The target is a DUF4440 domain-containing protein from Burkholderiales.

Target sequence: MPRPLNEQQAIHALYSRMHRAMVASDTRTLASMLTDDFCLVHMTGYDQPRSEWLAHIESGQMRYHNSVEEDVVVKVDGNKATLRGRNRVNADIWGARGIWPLQLDIDLTLHDGQWLMSGARASTY

Starting nanobody, numbered sequentially along the chain: QVQLQESGGGLVQAGGSLRLSCAASGSTLIPYSMDWDRQAPGKQRELVATISVVGLTKYADSVKGRFTISRDNAKNTVYLQMNSLKPEDTAVYYCNARIPRGGGRFDDYWGQGTQVTVSS

Backbone model:
Amino acid sequence: MPRPLNEQQAIHALYSRMHRAMVASDTRTLASMLTDDFCLVHMTGYDQPRSEWLAHIESGQMRYHNSVEEDVVVKVDGNKATLRGRNRVNADIWGARGIWPLQLDIDLTLHDGQWLMSGARASTY
Amino acid sequence: QVQLQESGGGLVQAGGSLRLSCAASGSTLIPYSMDWDRQAPGKQRELVATISVVGLTKYADSVKGRFTISRDNAKNTVYLQMNSLKPEDTAVYYCNARIPRGGGRFDDYWGQGTQVTVSS
């Protein structure tokens, strides 16, 4: 049986909402999308905990000015999914200001009918 | 222990070229940014070029169009290609790396420097 396309669309919409929340510095909405043990692995290899990422968005140490989506690939496997997202992000991240060609490889898990992000790895494209 | 080692300095005629290298060792993390600074005798140290982990660069006005900074993240190495060298480029060139240590903080590491001398 082919998988319903609505799960792929829901995960894509969640990714789009995540970027809008990042640009708005809306850490409450971001927190609602993440598992408790979520970590963001930066391009340097630094493994940033969920609480630190959200705090740095609130403080402005990680500031996202706008984000333009270029490509999203979603794969769903039961209660797990992966997403590769590519956005051009105008950001100031720990003092490095500019247009970031940001690829995020995101792991997701289905939790009580809701897809949550369980981890993300940042790279460039 | 993080260490930076510059190489590639030397004596060159005006109009010539040199390529500096700086390798960072002793860290499992890729530097968030790497810089080249220079200091001529009796002058203050000045930023020459910087490159971020994503390849965003900035240059001092005095070197734009003549110098190019690049990095190889797999080797934790930064390069400075210096073309059309002038006597005023004579200085000790220093490599700097900013490496994350958590909590939004960075450790700065500096090399010992490499001499560049441009003769007229």

Every structure and outcome described here is computed rather than measured.

Round 1 tests L56Y in CDR2 of the starting nanobody, which serves as the parent. The leucine lies at the edge of the target strand formed by R97, G98, I99 and W100. The predicted effect is negative, and the parent is kept. The variant cannot be placed reliably on the target, perhaps because a rigid aromatic ring fits beside this strand less readily than leucine does.

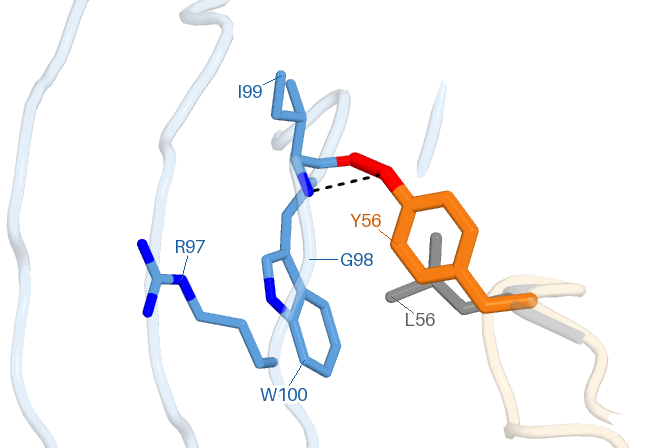
L56Y beside target R97, G98, I99 and W100, with the old side chain in gray, the new one in orange and target residues in blue. In every panel, a dashed line is a polar contact in that particular model; the discussion ignores those that don't recur across predictions.

Round 2 combines I30L, L56W and G104Y. In CDR1, I30 rests against target T44 and shares a backbone-to-backbone hydrogen bond with it. L56 skirts the target's R97 to W100 strand, while G104 in CDR3 grazes target E52, H56 and Q61. The set is predicted to be severely damaging and is discarded. No dependable binding geometry emerges. The added aromatic rings may crowd the interface, but no single mutation can be blamed.

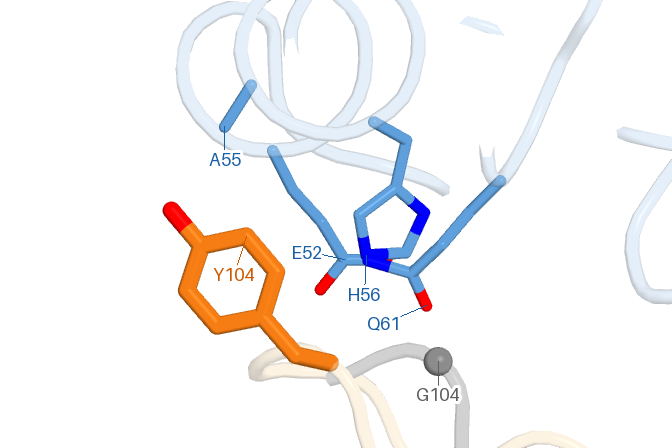
G104Y with target E52, A55, H56 and Q61.

Round 3 makes Y32F in CDR1. The tyrosine sits among target T44, I93, W94, A96 and W100 and donates a hydrogen bond to the I93 backbone. The mutation is computed to be favorable, and this variant becomes the parent. Phenylalanine keeps the same neighbors while giving up the hydrogen bond. In such a largely nonpolar site, that bond may not repay the cost of stripping water from the hydroxyl.

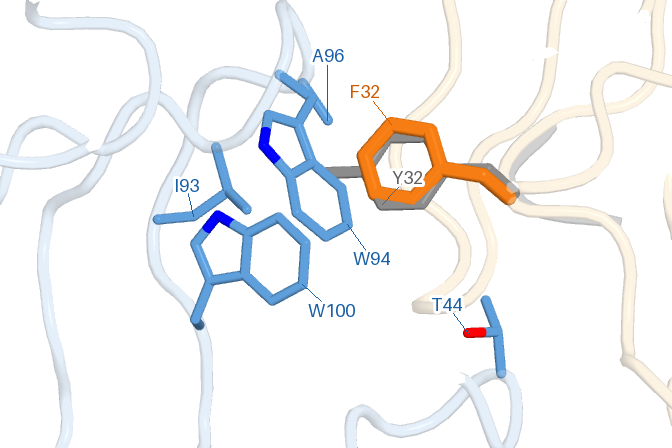
Y32F among target T44, I93, W94, A96 and W100.

Round 4 introduces G104L, where the glycine makes only glancing contact with target E52, H56 and Q61. The predicted effect is strongly negative, so the parent stays. The model finds no convincing placement for the variant. A bulky hydrophobic side chain may suit these polar neighbors poorly, or may obstruct a loop conformation open to smaller residues.

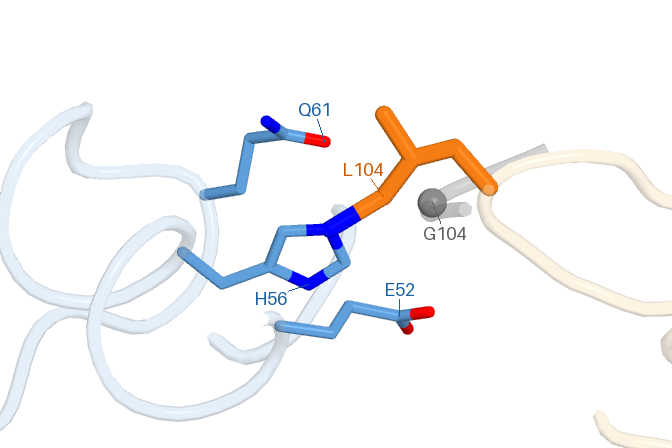
G104L near target E52, H56 and Q61.

Round 5 pairs P100L with G104A in CDR3. The binder's P100 leans on target T44 and Y46, and G104 again lies at the fringe of target E52, H56 and Q61. Together they are predicted to be tolerated, without a gain, and neither is retained. L100 keeps target Y46 and trades T44 for W94, while A104 brushes target Y46, E52 and H56. Elsewhere, binder V53 gains contact with target T44 and binder L29 loses target Y46. These exchanges may simply balance out.

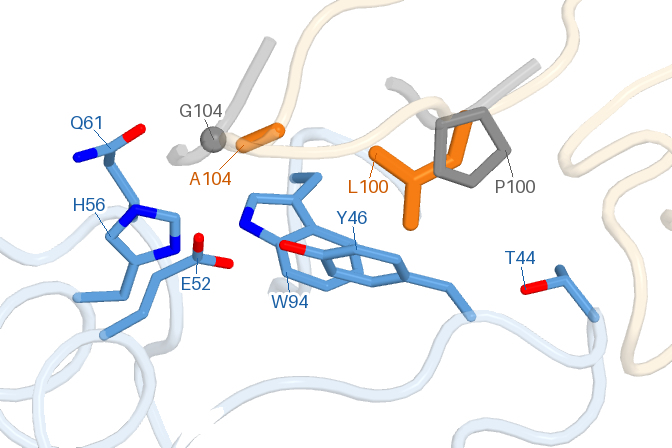
P100L and G104A with target T44, Y46, E52, H56, Q61 and W94.

In round 6, P31K replaces a CDR1 proline that only lightly meets target T44. The change is computed to be highly unfavorable and is dropped. The variant has no reliable modelled position, and so slight an original contact does not explain the result. Proline may hold the loop in shape for its neighbors I30 and F32, or a charged lysine may be hard to accommodate here.

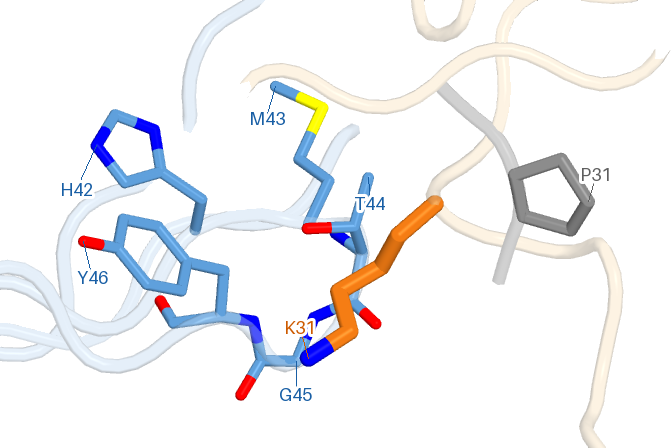
P31K, with the variant laid onto the earlier design's pose, near target H42, M43, T44, G45 and Y46.

Round 7 brings together V54P, K58R and G104A. In CDR2, V54 contacts target M43, W100 and T124, whereas K58 has no persistent partner. G104 is just within reach of target E52, H56 and Q61. The combination is predicted to be advantageous, and all three mutations pass into the new parent. P54 keeps target M43 and W100 but leaves T124, R58 remains unengaged, and A104 meets target W94. Binder V53 gains target M43 and T44, while F32 loses target I93. Proline may steady CDR2 against this hydrophobic surface, though the benefit belongs to the set as a whole.

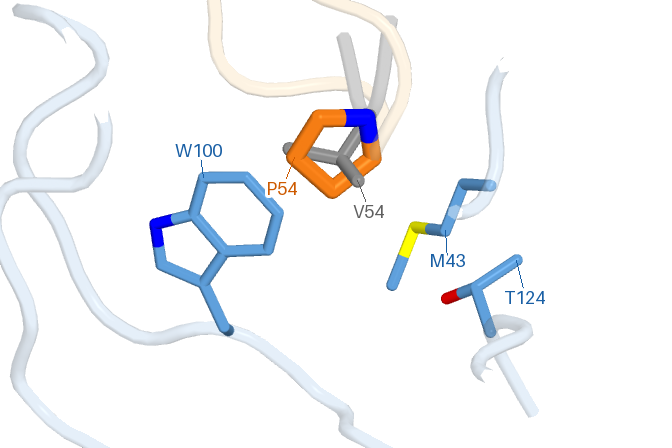
V54P with target M43, W100 and T124.

Round 8 applies F32Y and A104V. The parent's F32 is surrounded by target T44, W94, A96 and W100, and A104 rests on target W94. The predicted effect is sharply negative, and both mutations are set aside. Y32 regains contact with target I93, including the hydrogen bond to its backbone, and V104 lies against target H56 instead of W94. The result agrees with the earlier preferences for phenylalanine at 32 and a small residue at 104, although their shares cannot be separated.

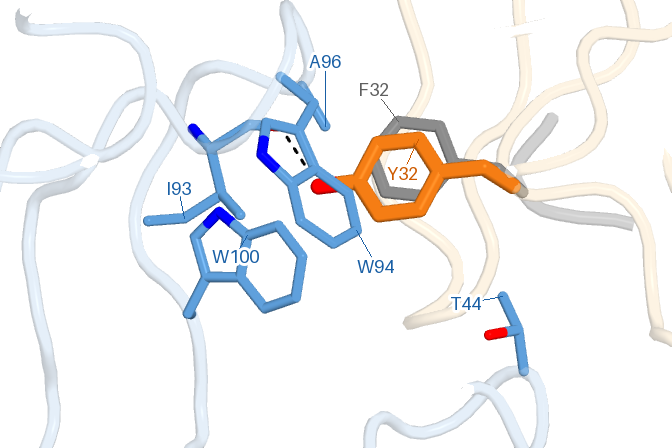
F32Y among target T44, I93, W94, A96 and W100.

Round 9 tries L29Y in CDR1 with S52F in CDR2. L29 lies against target G45, and S52 scarcely reaches target A96. This pair is computed to be favorable and defines the next parent. Y29 spreads across target T44, G45 and Y46, while F52 settles onto target A96. Glycine and alanine leave shallow surfaces that flat rings can cover well, so either mutation, or both, could account for the gain.

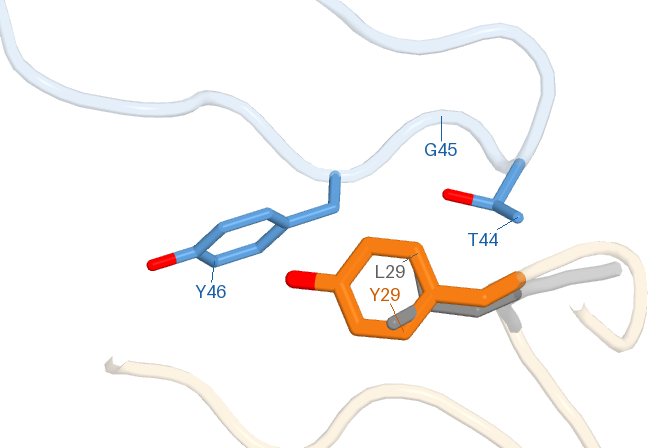
L29Y with target T44, G45 and Y46.

Round 10 combines I30N, P54M and L56W. I30 has its packing and backbone hydrogen bond with target T44, and P54 contacts target M43 and W100. In this parent, L56 lies against target A96, G98 and W100. The trio is predicted to be very damaging and is not adopted. N30 preserves both interactions with T44, but M54 loses M43. W56 extends along target A96 to W100 and hydrogen-bonds to the I99 backbone. Meanwhile, binder Y29 loses target T44 and binder P100 loses target Y46. The enlarged CDR2 residues may gain local contact at the expense of the overall fit, though the polar N30 could also contribute.

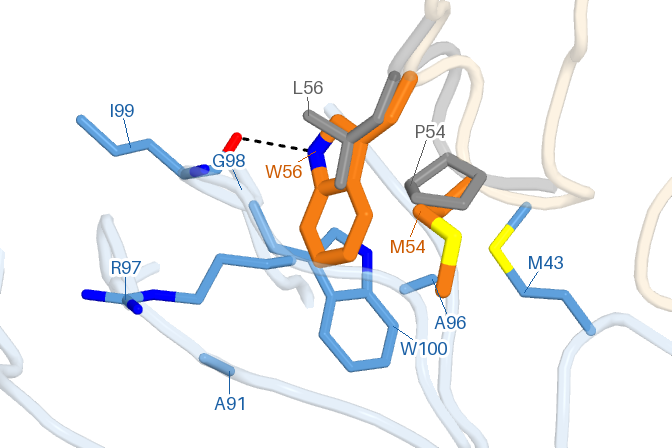
L56W and P54M with target M43, A91 and A96 to W100.

Round 11 tests F32A, at the ring now held by target T44, W94 and A96. The predicted effect is strongly negative, leaving the parent in place. The complex can no longer be modelled with confidence. A methyl group would leave most of the ring's space empty, which suggests that F32 is a central anchor.

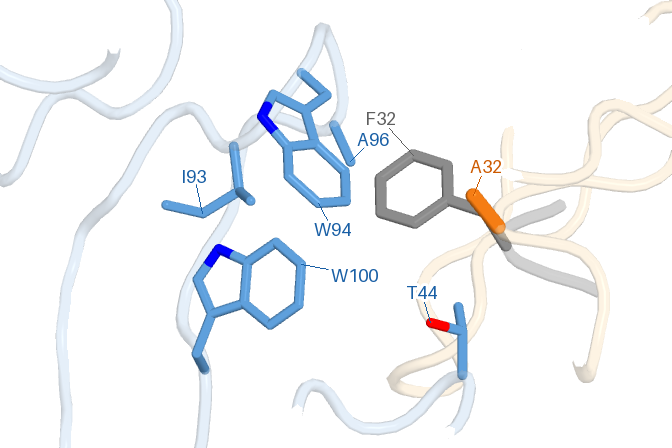
F32A with target T44, I93, W94, A96 and W100.

In round 12, F106M alters a CDR3 residue that lies against target W94. The mutation is predicted to be tolerated, with no clear benefit, so F106 stays. Methionine maintains the contact. Hydrophobic cover of this tryptophan appears to be enough, without a need for ring stacking.

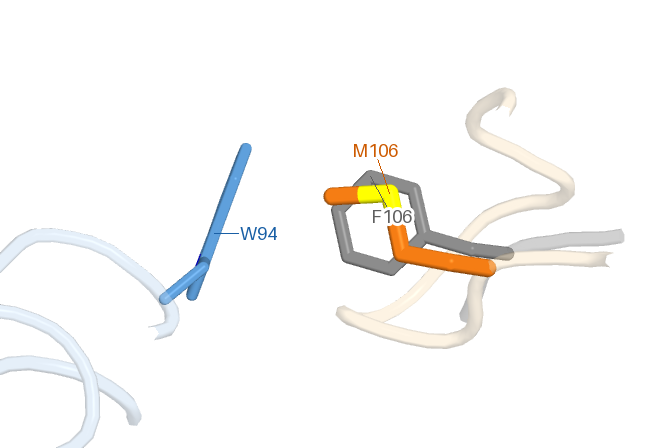
F106M beside target W94.

Round 13 makes P54S and G103A. P54 touches target M43 and W100, and the backbone of binder G103 hydrogen-bonds to target Y46. The pair is computed to be unfavorable, and the parent is unchanged. S54 and A103 preserve those interactions, but binder Y29 loses target T44 and binder L56 loses target W100. Serine may suit the nonpolar patch less well, or alanine may restrict the CDR3 backbone, and either could shift the wider fit.

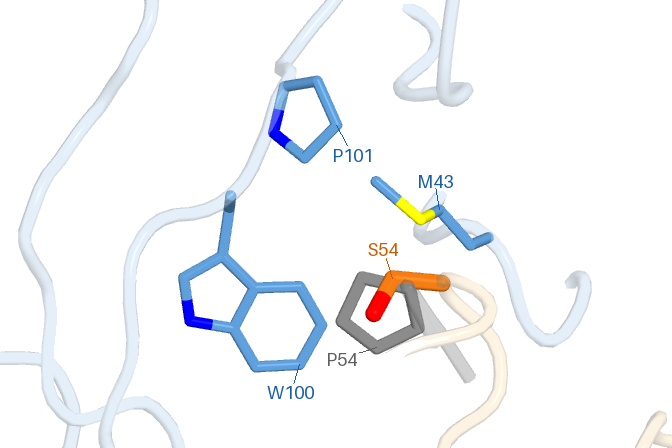
P54S near target M43, W100 and P101.

Round 14 joins P54F with L56N. The proline sits on target M43 and W100, and the leucine on target A96, G98 and W100. The predicted effect is neutral, and the pair is not carried forward. F54 adds target I93 and A96 to its contacts, while N56 exchanges the leucine's packing for a hydrogen bond to the backbone of target R97. Binder P100 loses target Y46. The larger hydrophobic residue at 54 may compensate for the more polar one at 56.

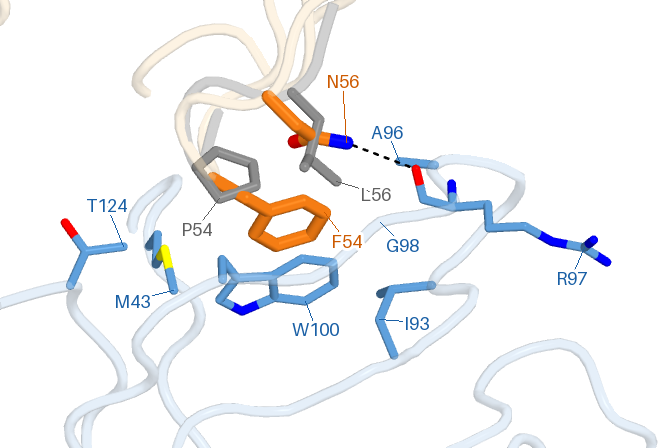
P54F and L56N with target M43, I93, A96, R97, G98, W100 and T124.

Round 15 introduces Y29N, where the tyrosine spans target T44, G45 and Y46. This is predicted to be damaging, and Y29 is retained. Asparagine only skims T44 and G45 and no longer reaches Y46. Its short, polar side chain probably covers too little of this surface.

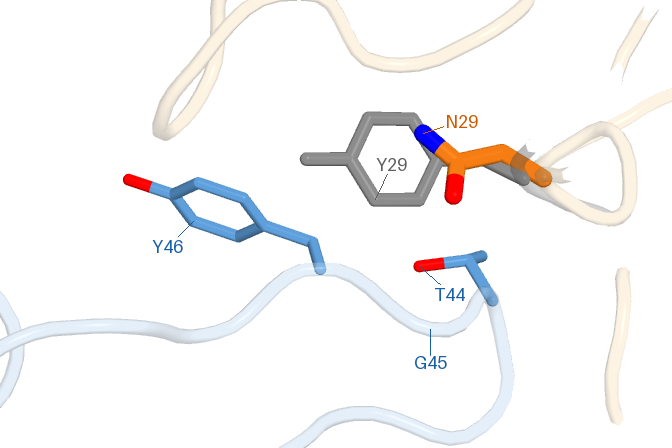
Y29N with target T44, G45 and Y46.

Round 16 tests G102N in CDR3, where the glycine makes marginal contact with target Y46. The computed outcome is essentially unchanged, so the parent remains. N102 finds no lasting partner, although the backbone of binder A104 gains a hydrogen bond to target Y46. The side chain at 102 seems peripheral to the interface.

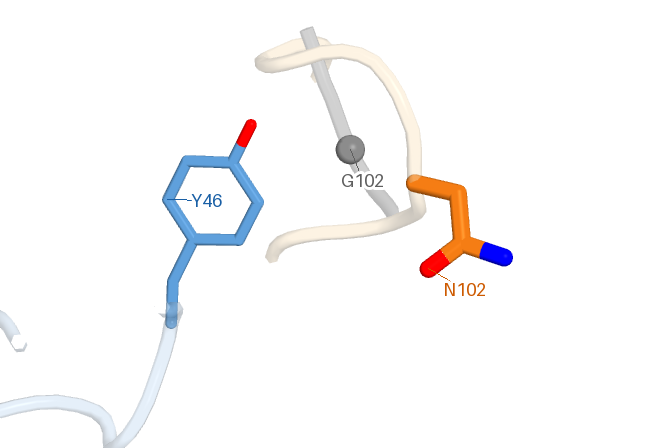
G102N near target Y46.

Round 17 combines F32M, F52W and V53P. F32 contacts target T44, W94 and A96, F52 covers target A96, and V53 sits against target M43, T44 and W100. The set is computed to be highly unfavorable and is discarded. No trustworthy arrangement of the complex results. Loss of the ring at 32, extra bulk at 52 and a constrained backbone at 53 are all plausible causes.

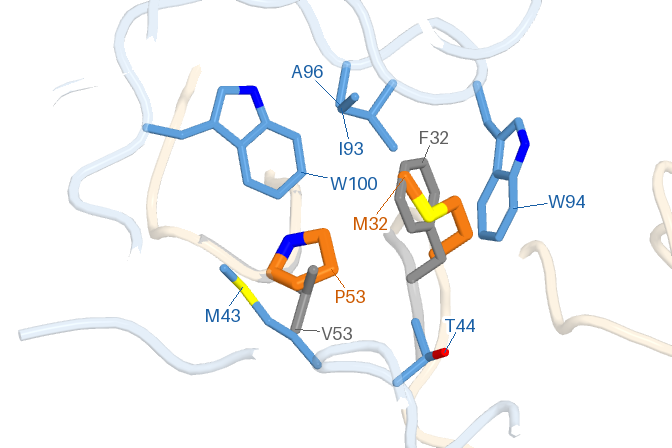
F32M and V53P with target M43, T44, I93, W94, A96 and W100.

The best design overall is the parent established in round 9, carrying L29Y, Y32F, S52F, V54P, K58R and G104A. It is predicted to be far better than the starting nanobody, and its modelled interface is moderately confident.

Its sequence is: QVQLQESGGGLVQAGGSLRLSCAASGSTYIPFSMDWDRQAPGKQRELVATIFVPGLTRYADSVKGRFTISRDNAKNTVYLQMNSLKPEDTAVYYCNARIPRGGARFDDYWGQGTQVTVSS

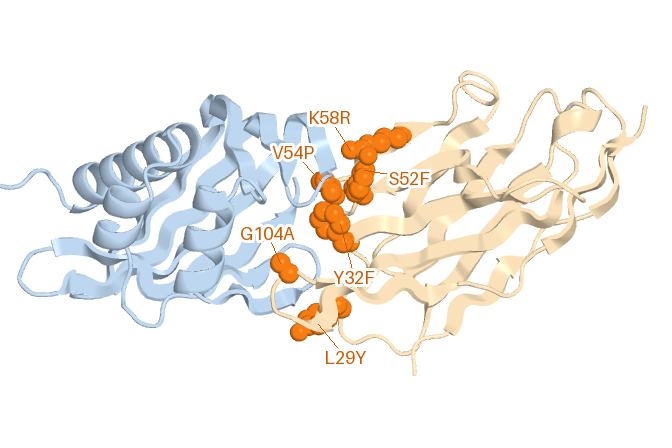
The whole final complex, with the target in pale blue, the binder in pale orange and side chains that differ from the start as orange spheres.

The predictions favor a binder that covers two neighboring stretches of this target, M43 to Y46 and W94 to W100, with mostly nonpolar side chains. The clearest preference is at binder position 32, where phenylalanine against target T44, W94 and A96 is favored over both tyrosine and alanine. Tyrosine at 29 covers target T44 to Y46 better than asparagine does. The backbones of binder I30 and G103 supply hydrogen bonds to target T44 and Y46, and binder P100 lies against the same pair.

In CDR2, the favored arrangement has F52 over target A96, V53 and P54 against target M43 and W100, and L56 along the adjoining strand, although F52 and P54 are supported only in combination with other mutations. Binder R58 lies near the like-charged target R97 and has no demonstrated benefit of its own. In CDR3, either phenylalanine or methionine at 106 can cover target W94.

The predictions argue for keeping P31, keeping position 104 as small as glycine or alanine, and avoiding aromatic rings at 56. They also caution against pursuing an extra hydrogen bond or a larger side chain at the cost of the fit across both stretches of the target.